Minibinder substitutions against a DUF6699 domain-containing protein from Mycena

Target sequence: MMQPAVTPAATRMRLMHPRLPWYVDVKRIQNTHGITLYDVLYALFEELDRPIAGRDFWNEELGRKDRDSLTQAFKERCRMNGRAGEKTEMMKGVKRVDFLGADCVFVGLVRRNGMWEIKTTNEH

Starting binder sequence: MSRRERAERRARRVVEELRRRGFLSPSFARRVYDRLVRYISRISPADAEAAERLVDDAIRRGRVSPKLAMLLFSLLAAARR

In silico complex, binder last:
Amino acid sequence: MMQPAVTPAATRMRLMHPRLPWYVDVKRIQNTHGITLYDVLYALFEELDRPIAGRDFWNEELGRKDRDSLTQAFKERCRMNGRAGEKTEMMKGVKRVDFLGADCVFVGLVRRNGMWEIKTTNEH
Amino acid sequence: MSRRERAERRARRVVEELRRRGFLSPSFARRVYDRLVRYISRISPADAEAAERLVDDAIRRGRVSPKLAMLLFSLLAAARR
Repeated sequence: MMQPAVTPAATRMRLMHPRLPWYVDVKRIQNTHGITLYDVLYALFEELDRPIAGRDFWNEELGRKDRDSLTQAFKERCRMNGRAGEKTEMMKGVKRVDFLGADCVFVGLVRRNGMWEIKTTNEH
Repeated sequence: MSRRERAERRARRVVEELRRRGFLSPSFARRVYDRLVRYISRISPADAEAAERLVDDAIRRGRVSPKLAMLLFSLLAAARR
């Protein structure tokens, strides 16, 4: 059974993360009273798997260190696929998830000014 | 079957499927497995099954990576009481 993502149940959720320049808007995809944890997972999975545009990579708000970190996260993600899969994944380009860098273990959701902040920590 | 044993079985299935489909390097398989065991052991069997179905669907579409799979299960683990 699908539990509500937050208490009390919400009919609309907009997620944000300090490292992501995009919001993630969660839609109810189940016929339920409110947004469920499944709806959040589905939205995150779909949005974080999306490739970025050049303007996202060359955004004025990203410094050189930010772009280096993004590139390293991208390369590491691709290497996890193995030698054959690495090339295929690299051809897909940088994805939104790569903006999280090493800070990609979810630890919770926190209410922030009408939105929900995705809290993450590193893989260590 | 214990909670840990169920988590190990589910983690093995996910890792084996990722490996079979060419989405996971043998050199990373143990690390991914260990993290999935940790996350899955903290979530309900129903939630783990639902998450596995989401991962399986994404694998069929060629859109899953080990990183996204681990992120998905980490969110479910974080939602535990």

All structures and binding outcomes below are computed predictions, not measurements.

1. The S74L substitution is predicted to reduce affinity sharply. In the starting design, S74 on binder helix 4 hydrogen-bonds to the backbone of target strand residue F106, and with leucine the model cannot place the binder reliably. The likely reason is that leucine has no hydroxyl to offer the strand and needs more room than serine.

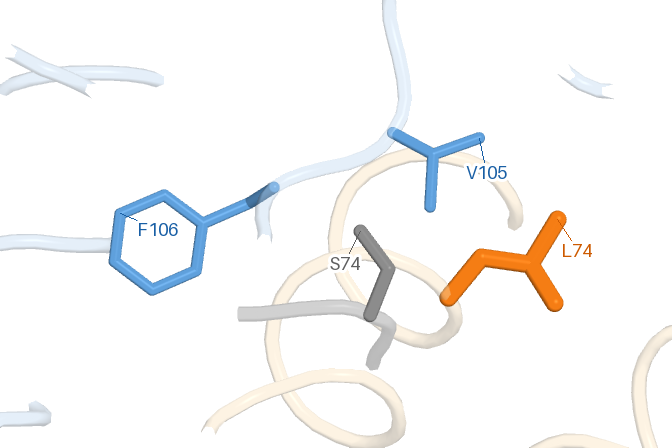
Binder S74L beside target V105 and F106, with the old side chain in gray, the new one in orange and target residues in blue. In every panel, a dashed line is a polar contact in that particular model; the text follows the consensus of the predictions, so the two can differ.

2. The predicted consequence of L24F with L54M is much weaker binding, with no dependable docked structure. Binder L24 is a loop residue that only grazes target M80 and N81, while L54 on binder helix 3 rests against target Y42. Both replacements are still hydrophobic, so shape may be the trouble, but either could be responsible.

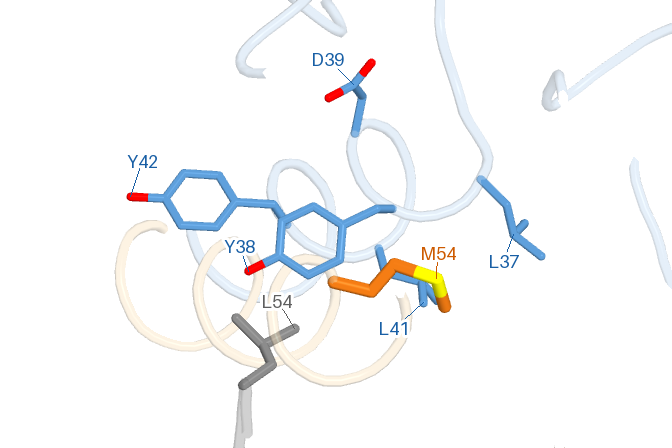
L54M, overlaid on the earlier pose, with target L37, Y38, L41 and Y42.

3. Following R35A and K67S, the modelled complex shows severely impaired binding and no settled arrangement. R35 on binder helix 2 had a salt bridge and a backbone hydrogen bond with target E123. K67 on helix 4 lay along target R77, V97 and C104 and hydrogen-bonded to the backbone of G101. Short, uncharged side chains presumably cannot cover those distances, though the two losses cannot be separated.

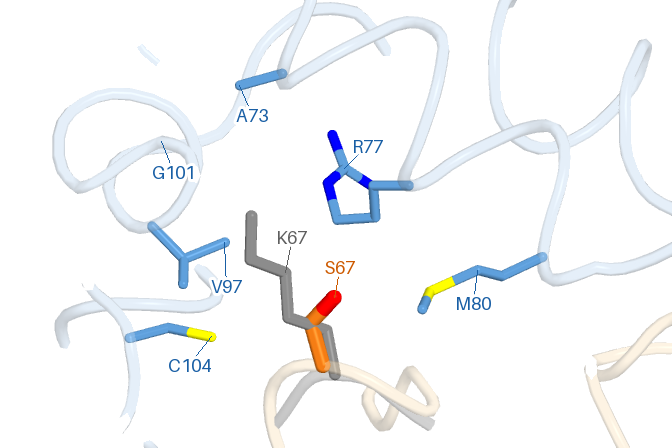
K67S among target R77, V97, G101 and C104.

4. Per the model, binding after F23E and L54E drops far below the starting design, and the pose becomes uncertain. Binder loop residue F23 only brushed target M80 and N81, whereas L54 lay against target Y42. Putting a carboxylate in a hydrophobic contact is usually costly, which makes L54E a plausible suspect without clearing F23E.

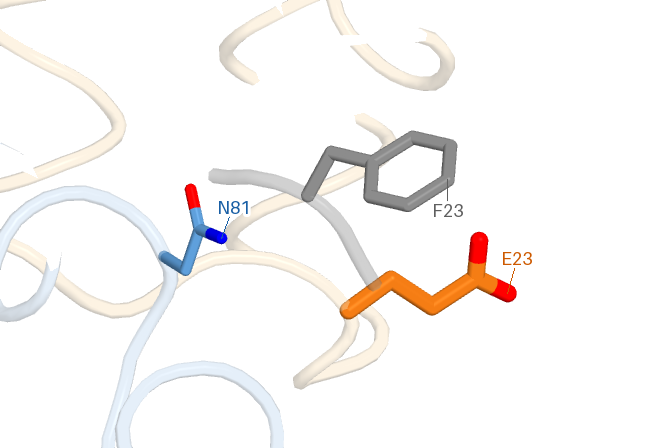
F23E, overlaid on the earlier pose, near target N81.

5. The R35Q and L54Q substitutions are predicted to reduce affinity greatly, again leaving no trustworthy complex. Glutamine can hydrogen-bond, but it cannot reproduce the salt bridge from binder position 35 to target E123, and it is a more polar neighbor for target Y42 than leucine. Methionine, glutamate and glutamine at binder position 54 have all fared badly, but always alongside another substitution.

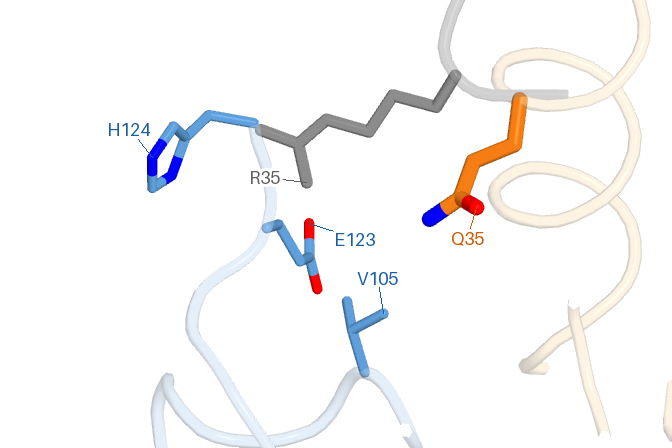
R35Q with target V105, E123 and H124.

6. The computed consequence of F28L is essentially preserved binding. On binder helix 2, the phenylalanine lay against target R79 and M80, and the leucine keeps only M80. Neither the ring nor the R79 contact appears essential. With no gain, the starting sequence remains the best design so far.

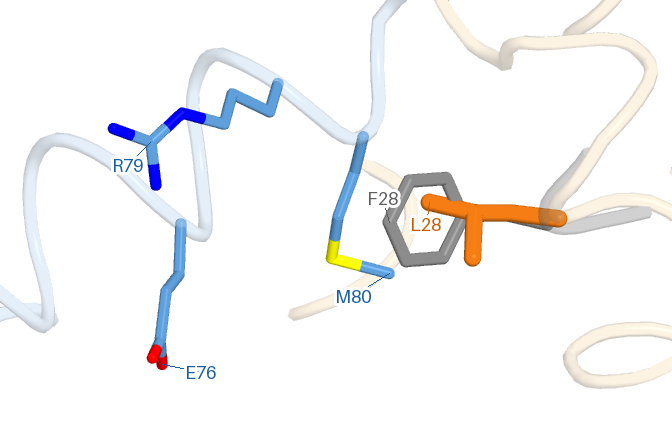
F28L with target E76, R79 and M80.

7. Following F23Y and A46L, predicted binding is about unchanged. Tyrosine in the binder loop skims target M80 and N81 just as phenylalanine did, and position 46 on binder helix 3 has no lasting contact with the target as either alanine or leucine. These peripheral changes seem to be tolerated, but neither is carried forward.

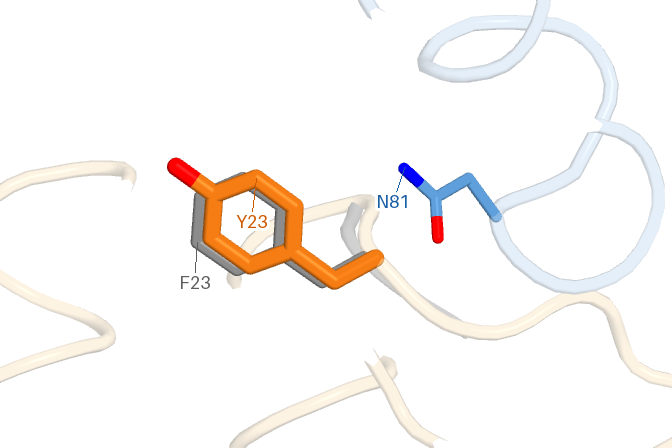
F23Y near target N81.

8. Per the model, S74L with A78T moves binding steeply downward, with no reliable placement. Binder helix 4 originally met the target strand through the S74 hydrogen bond to F106 and the contact of A78 with V107. S74L alone already had this effect, so all we learn about threonine is that it does not rescue it.

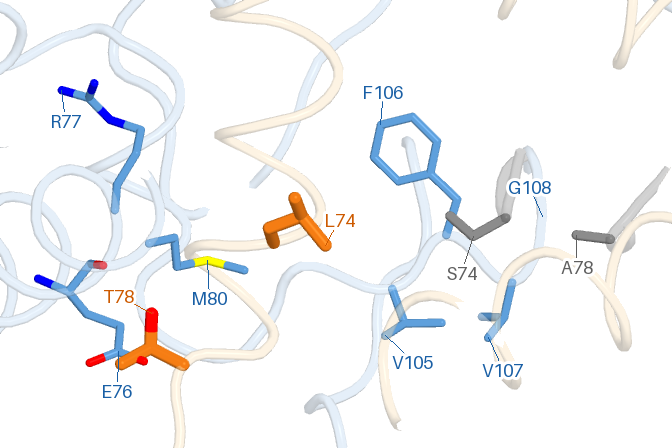
A78T and S74L, overlaid on the earlier pose, with target F106, V107 and G108.

9. The Y39E and L68W substitutions are together about neutral for predicted affinity. Position 39 on binder helix 2 only grazes target V105 before and after. On helix 4, tryptophan keeps the leucine's contacts with target F45, D49 and V97, reaches L48 and hydrogen-bonds to D49. Elsewhere, binder M70 meets target M80, and binder R35 moves its backbone hydrogen bond from target E123 to C104. However, binder A58 leaves target F45 and binder R61 loses its salt bridge to target E46. Gains and losses may simply cancel, and the pair is not kept.

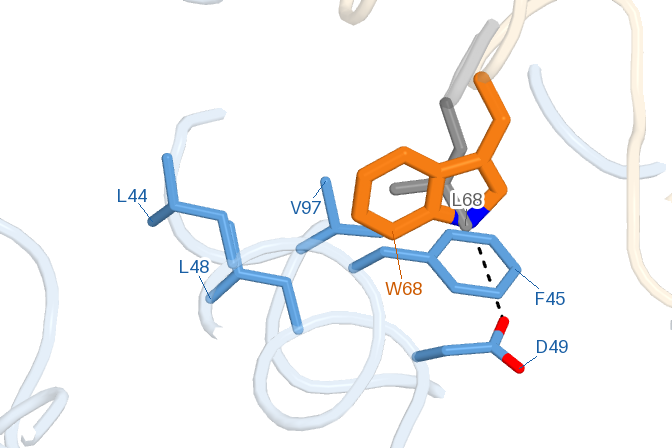
L68W among target F45, L48, D49 and V97.

10. The predicted consequence of L68M with L75F is strengthened binding, making this mutant the best design so far. Both sit on binder helix 4. Methionine keeps target F45 and V97 and exchanges D49 for the nonpolar L48. Phenylalanine keeps target L41 and F106 and extends to L37, V40 and L44, suggesting that it fills a hydrophobic pocket better than leucine did. That is an attractive explanation, but neither substitution is tested alone.

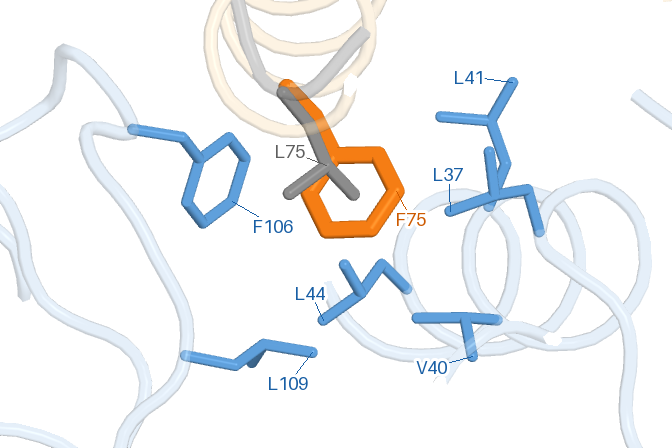
L75F among target L37, V40, L41, L44, F106 and L109.

11. Following Y39I, the modelled complex shows heavily impaired binding and no clear docking. In the best design so far, binder Y39 rests against target V105. Losing that contact may matter, or the β-branched isoleucine may sit poorly in helix 2. Glutamate was tolerated here in mutant 9, on a different background, so this does not show a general need for tyrosine.

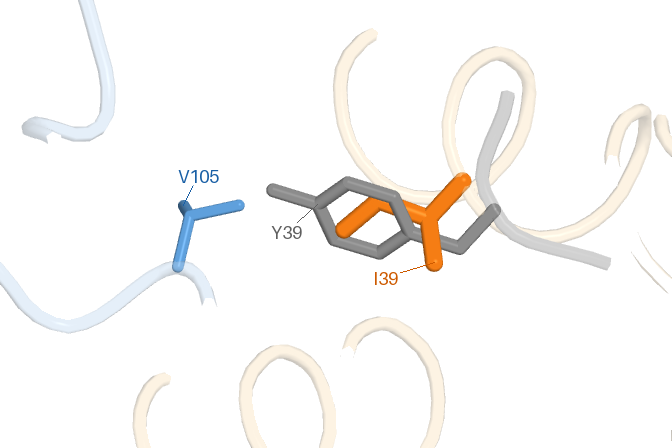
Y39I beside target V105.

12. Per the model, binding after S25M and D47I moves downward from the best design so far. In the binder loop, methionine retains the main-chain hydrogen bond to target M80 and adds a contact with G82. On binder helix 3, D47 lay against target M1 and hydrogen-bonded to its backbone, whereas isoleucine only brushes target M1, Q3 and L37. Losing a polar group there may contribute, though S25M could also carry a cost.

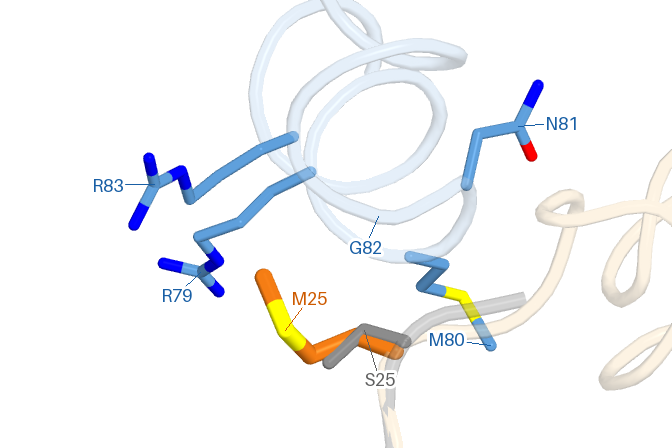
S25M with target M80, N81 and G82.

13. The P66F substitution is predicted to reduce affinity. Either residue at this position in binder helix 4 contacts target M80, but other interactions disappear: the salt bridge from binder R31 to target E76, binder L54 against target L41, and binder K67 against target R77. Proline often suits the start of a helix, and a bulky ring in its place may shift the binder.

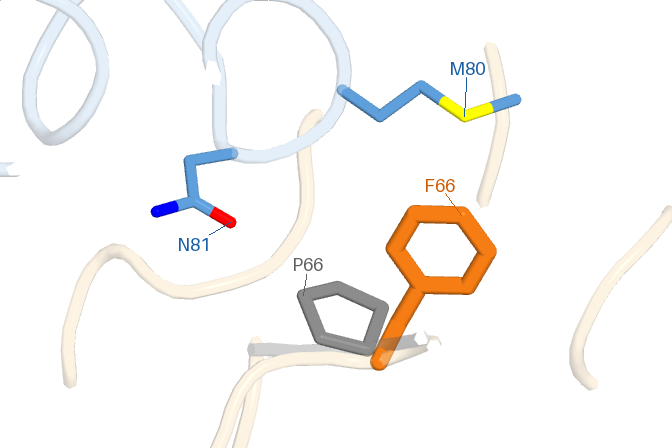
P66F with target M80 and N81.

14. The computed consequence of L24N is greatly weakened binding, with no convincing pose. Binder L24 makes only glancing contact with target M80 and N81, so its interface contacts do not explain a loss this large. Perhaps leucine helps hold the binder's own loop in shape, which would also fit the result of the L24F-containing mutant 2.

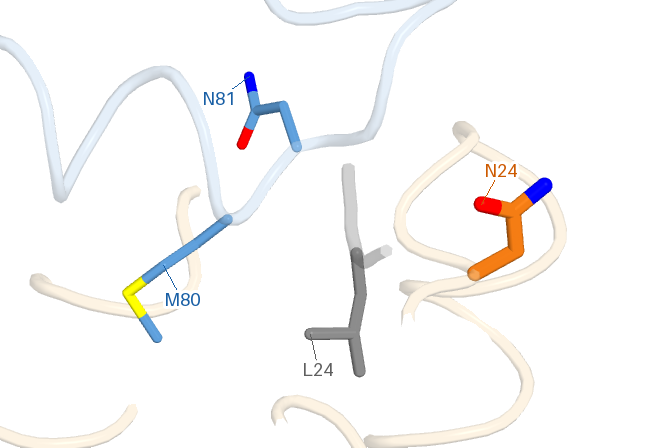
L24N, overlaid on the earlier pose, near target M80 and N81.

15. Following E17R and D47N, the complex shows improved predicted binding, and both substitutions join L68M and L75F in the best design so far. Position 17 on binder helix 1 has no persistent target contact either way. N47 stays against target M1 but loses the backbone hydrogen bond, so that bond is evidently dispensable. Binder A50 picks up target M1, and binder A79 lets go of target L37. These contacts hardly explain the gain. Both substitutions make the binder more positive, which might help near acidic target residues, but their effects are not separated.

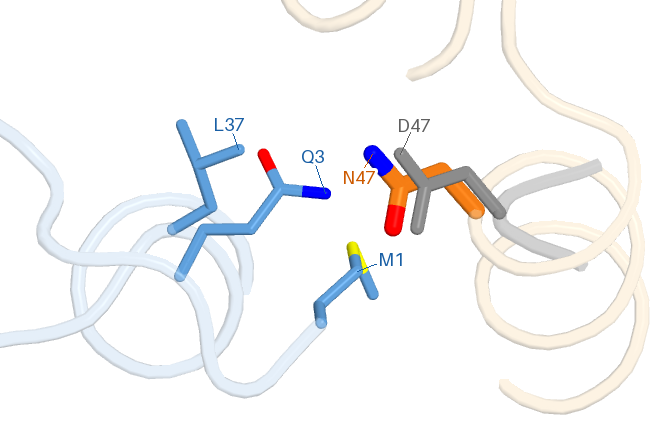
D47N with target M1, Q3 and L37.

16. Per the model, L24D sends binding far below the best design so far. Leucine skimmed target M80, N81 and G82, while aspartate skims only N81. Binder F23 now leans on target N81, but binder S25 loses its main-chain hydrogen bond to target M80, and binder Y39 leaves target V105. This supports the inference that L24 positions the loop for its neighbor to bond with the target.

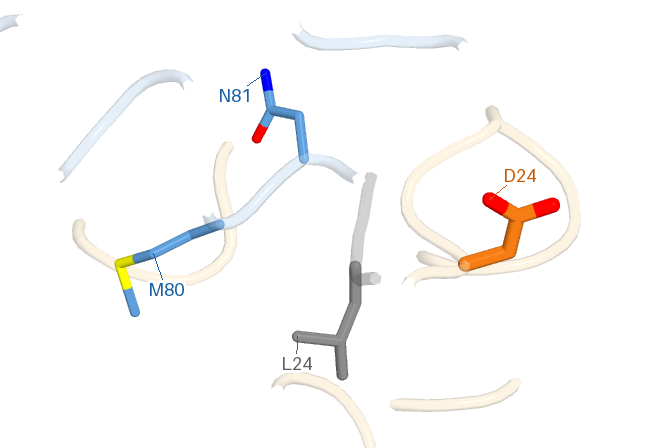
L24D near target M80 and N81.

17. The L76A substitution is predicted to enhance affinity greatly, and it is kept. Leucine on binder helix 4 pressed against target M1 and L41, whereas alanine only grazes target L37 and L41. Binder N47 and A50 release target M1, and binder R61 loses its salt bridge to target E46. In exchange, binder N47 meets target L37, R63 meets target F45 and M70 meets target M80. Removing bulk next to binder F75 may let the helices settle more comfortably on the target.

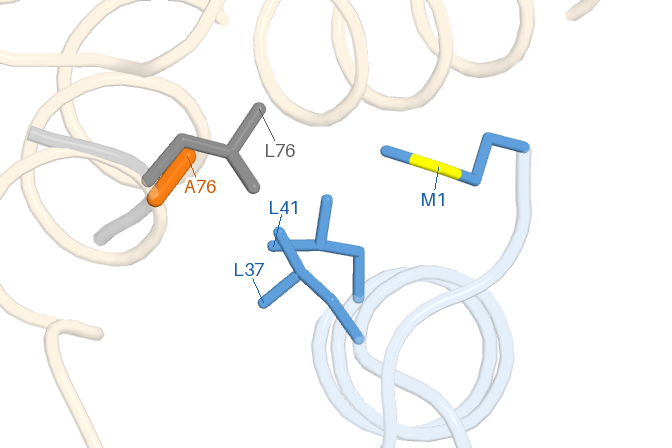
L76A with target M1, L37 and L41.

The best design overall is mutant 17, which carries E17R, D47N, L68M, L75F and L76A. It is predicted to bind far better than the start, and its modelled interface is confident.

Final binder sequence: MSRRERAERRARRVVERLRRRGFLSPSFARRVYDRLVRYISRISPANAEAAERLVDDAIRRGRVSPKMAMLLFSFAAAARR

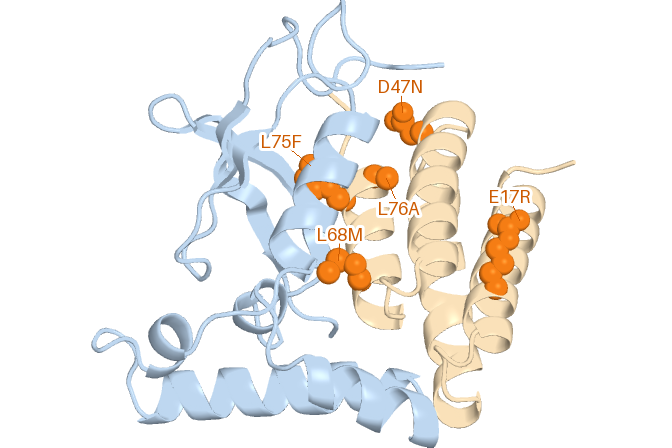
The whole final complex, with the target in pale blue, the binder in pale orange and side chains that differ from the start as orange spheres.

So what does this target want? The predictions favor hydrophobic side chains on binder helices 3 and 4 covering the target surface from L37 to L48. Binder F75 reaches between that helix and target F106 and L109, M68 lies against target F45, L48 and V97, and L54, A58, V64 and L72 gather around target F45. Size matters as well as hydrophobicity: with phenylalanine at binder position 75, alanine is strongly preferred to leucine at 76.

Around that patch, the predictions favor keeping binder S74, small and polar, against the backbone of target F106. The final model also retains salt bridges from binder R35 to target E123 and from binder R63 to target E46 and D49, along with binder K67 against target R77 and C104, though none of these is tested alone. Target M80 is held by binder F28, P66, M70 and the S25 backbone, and leucine serves about as well at position 28.

The binder substitutions to avoid, by prediction, are leucine at 74, asparagine or aspartate at 24, isoleucine at 39 and phenylalanine at 66. Replacing R35, L54 or K67 also looks risky, on the weaker evidence of double mutants. Light contact does not make a position safe to change, since the predictions strongly favor keeping binder L24 even though it hardly meets the target.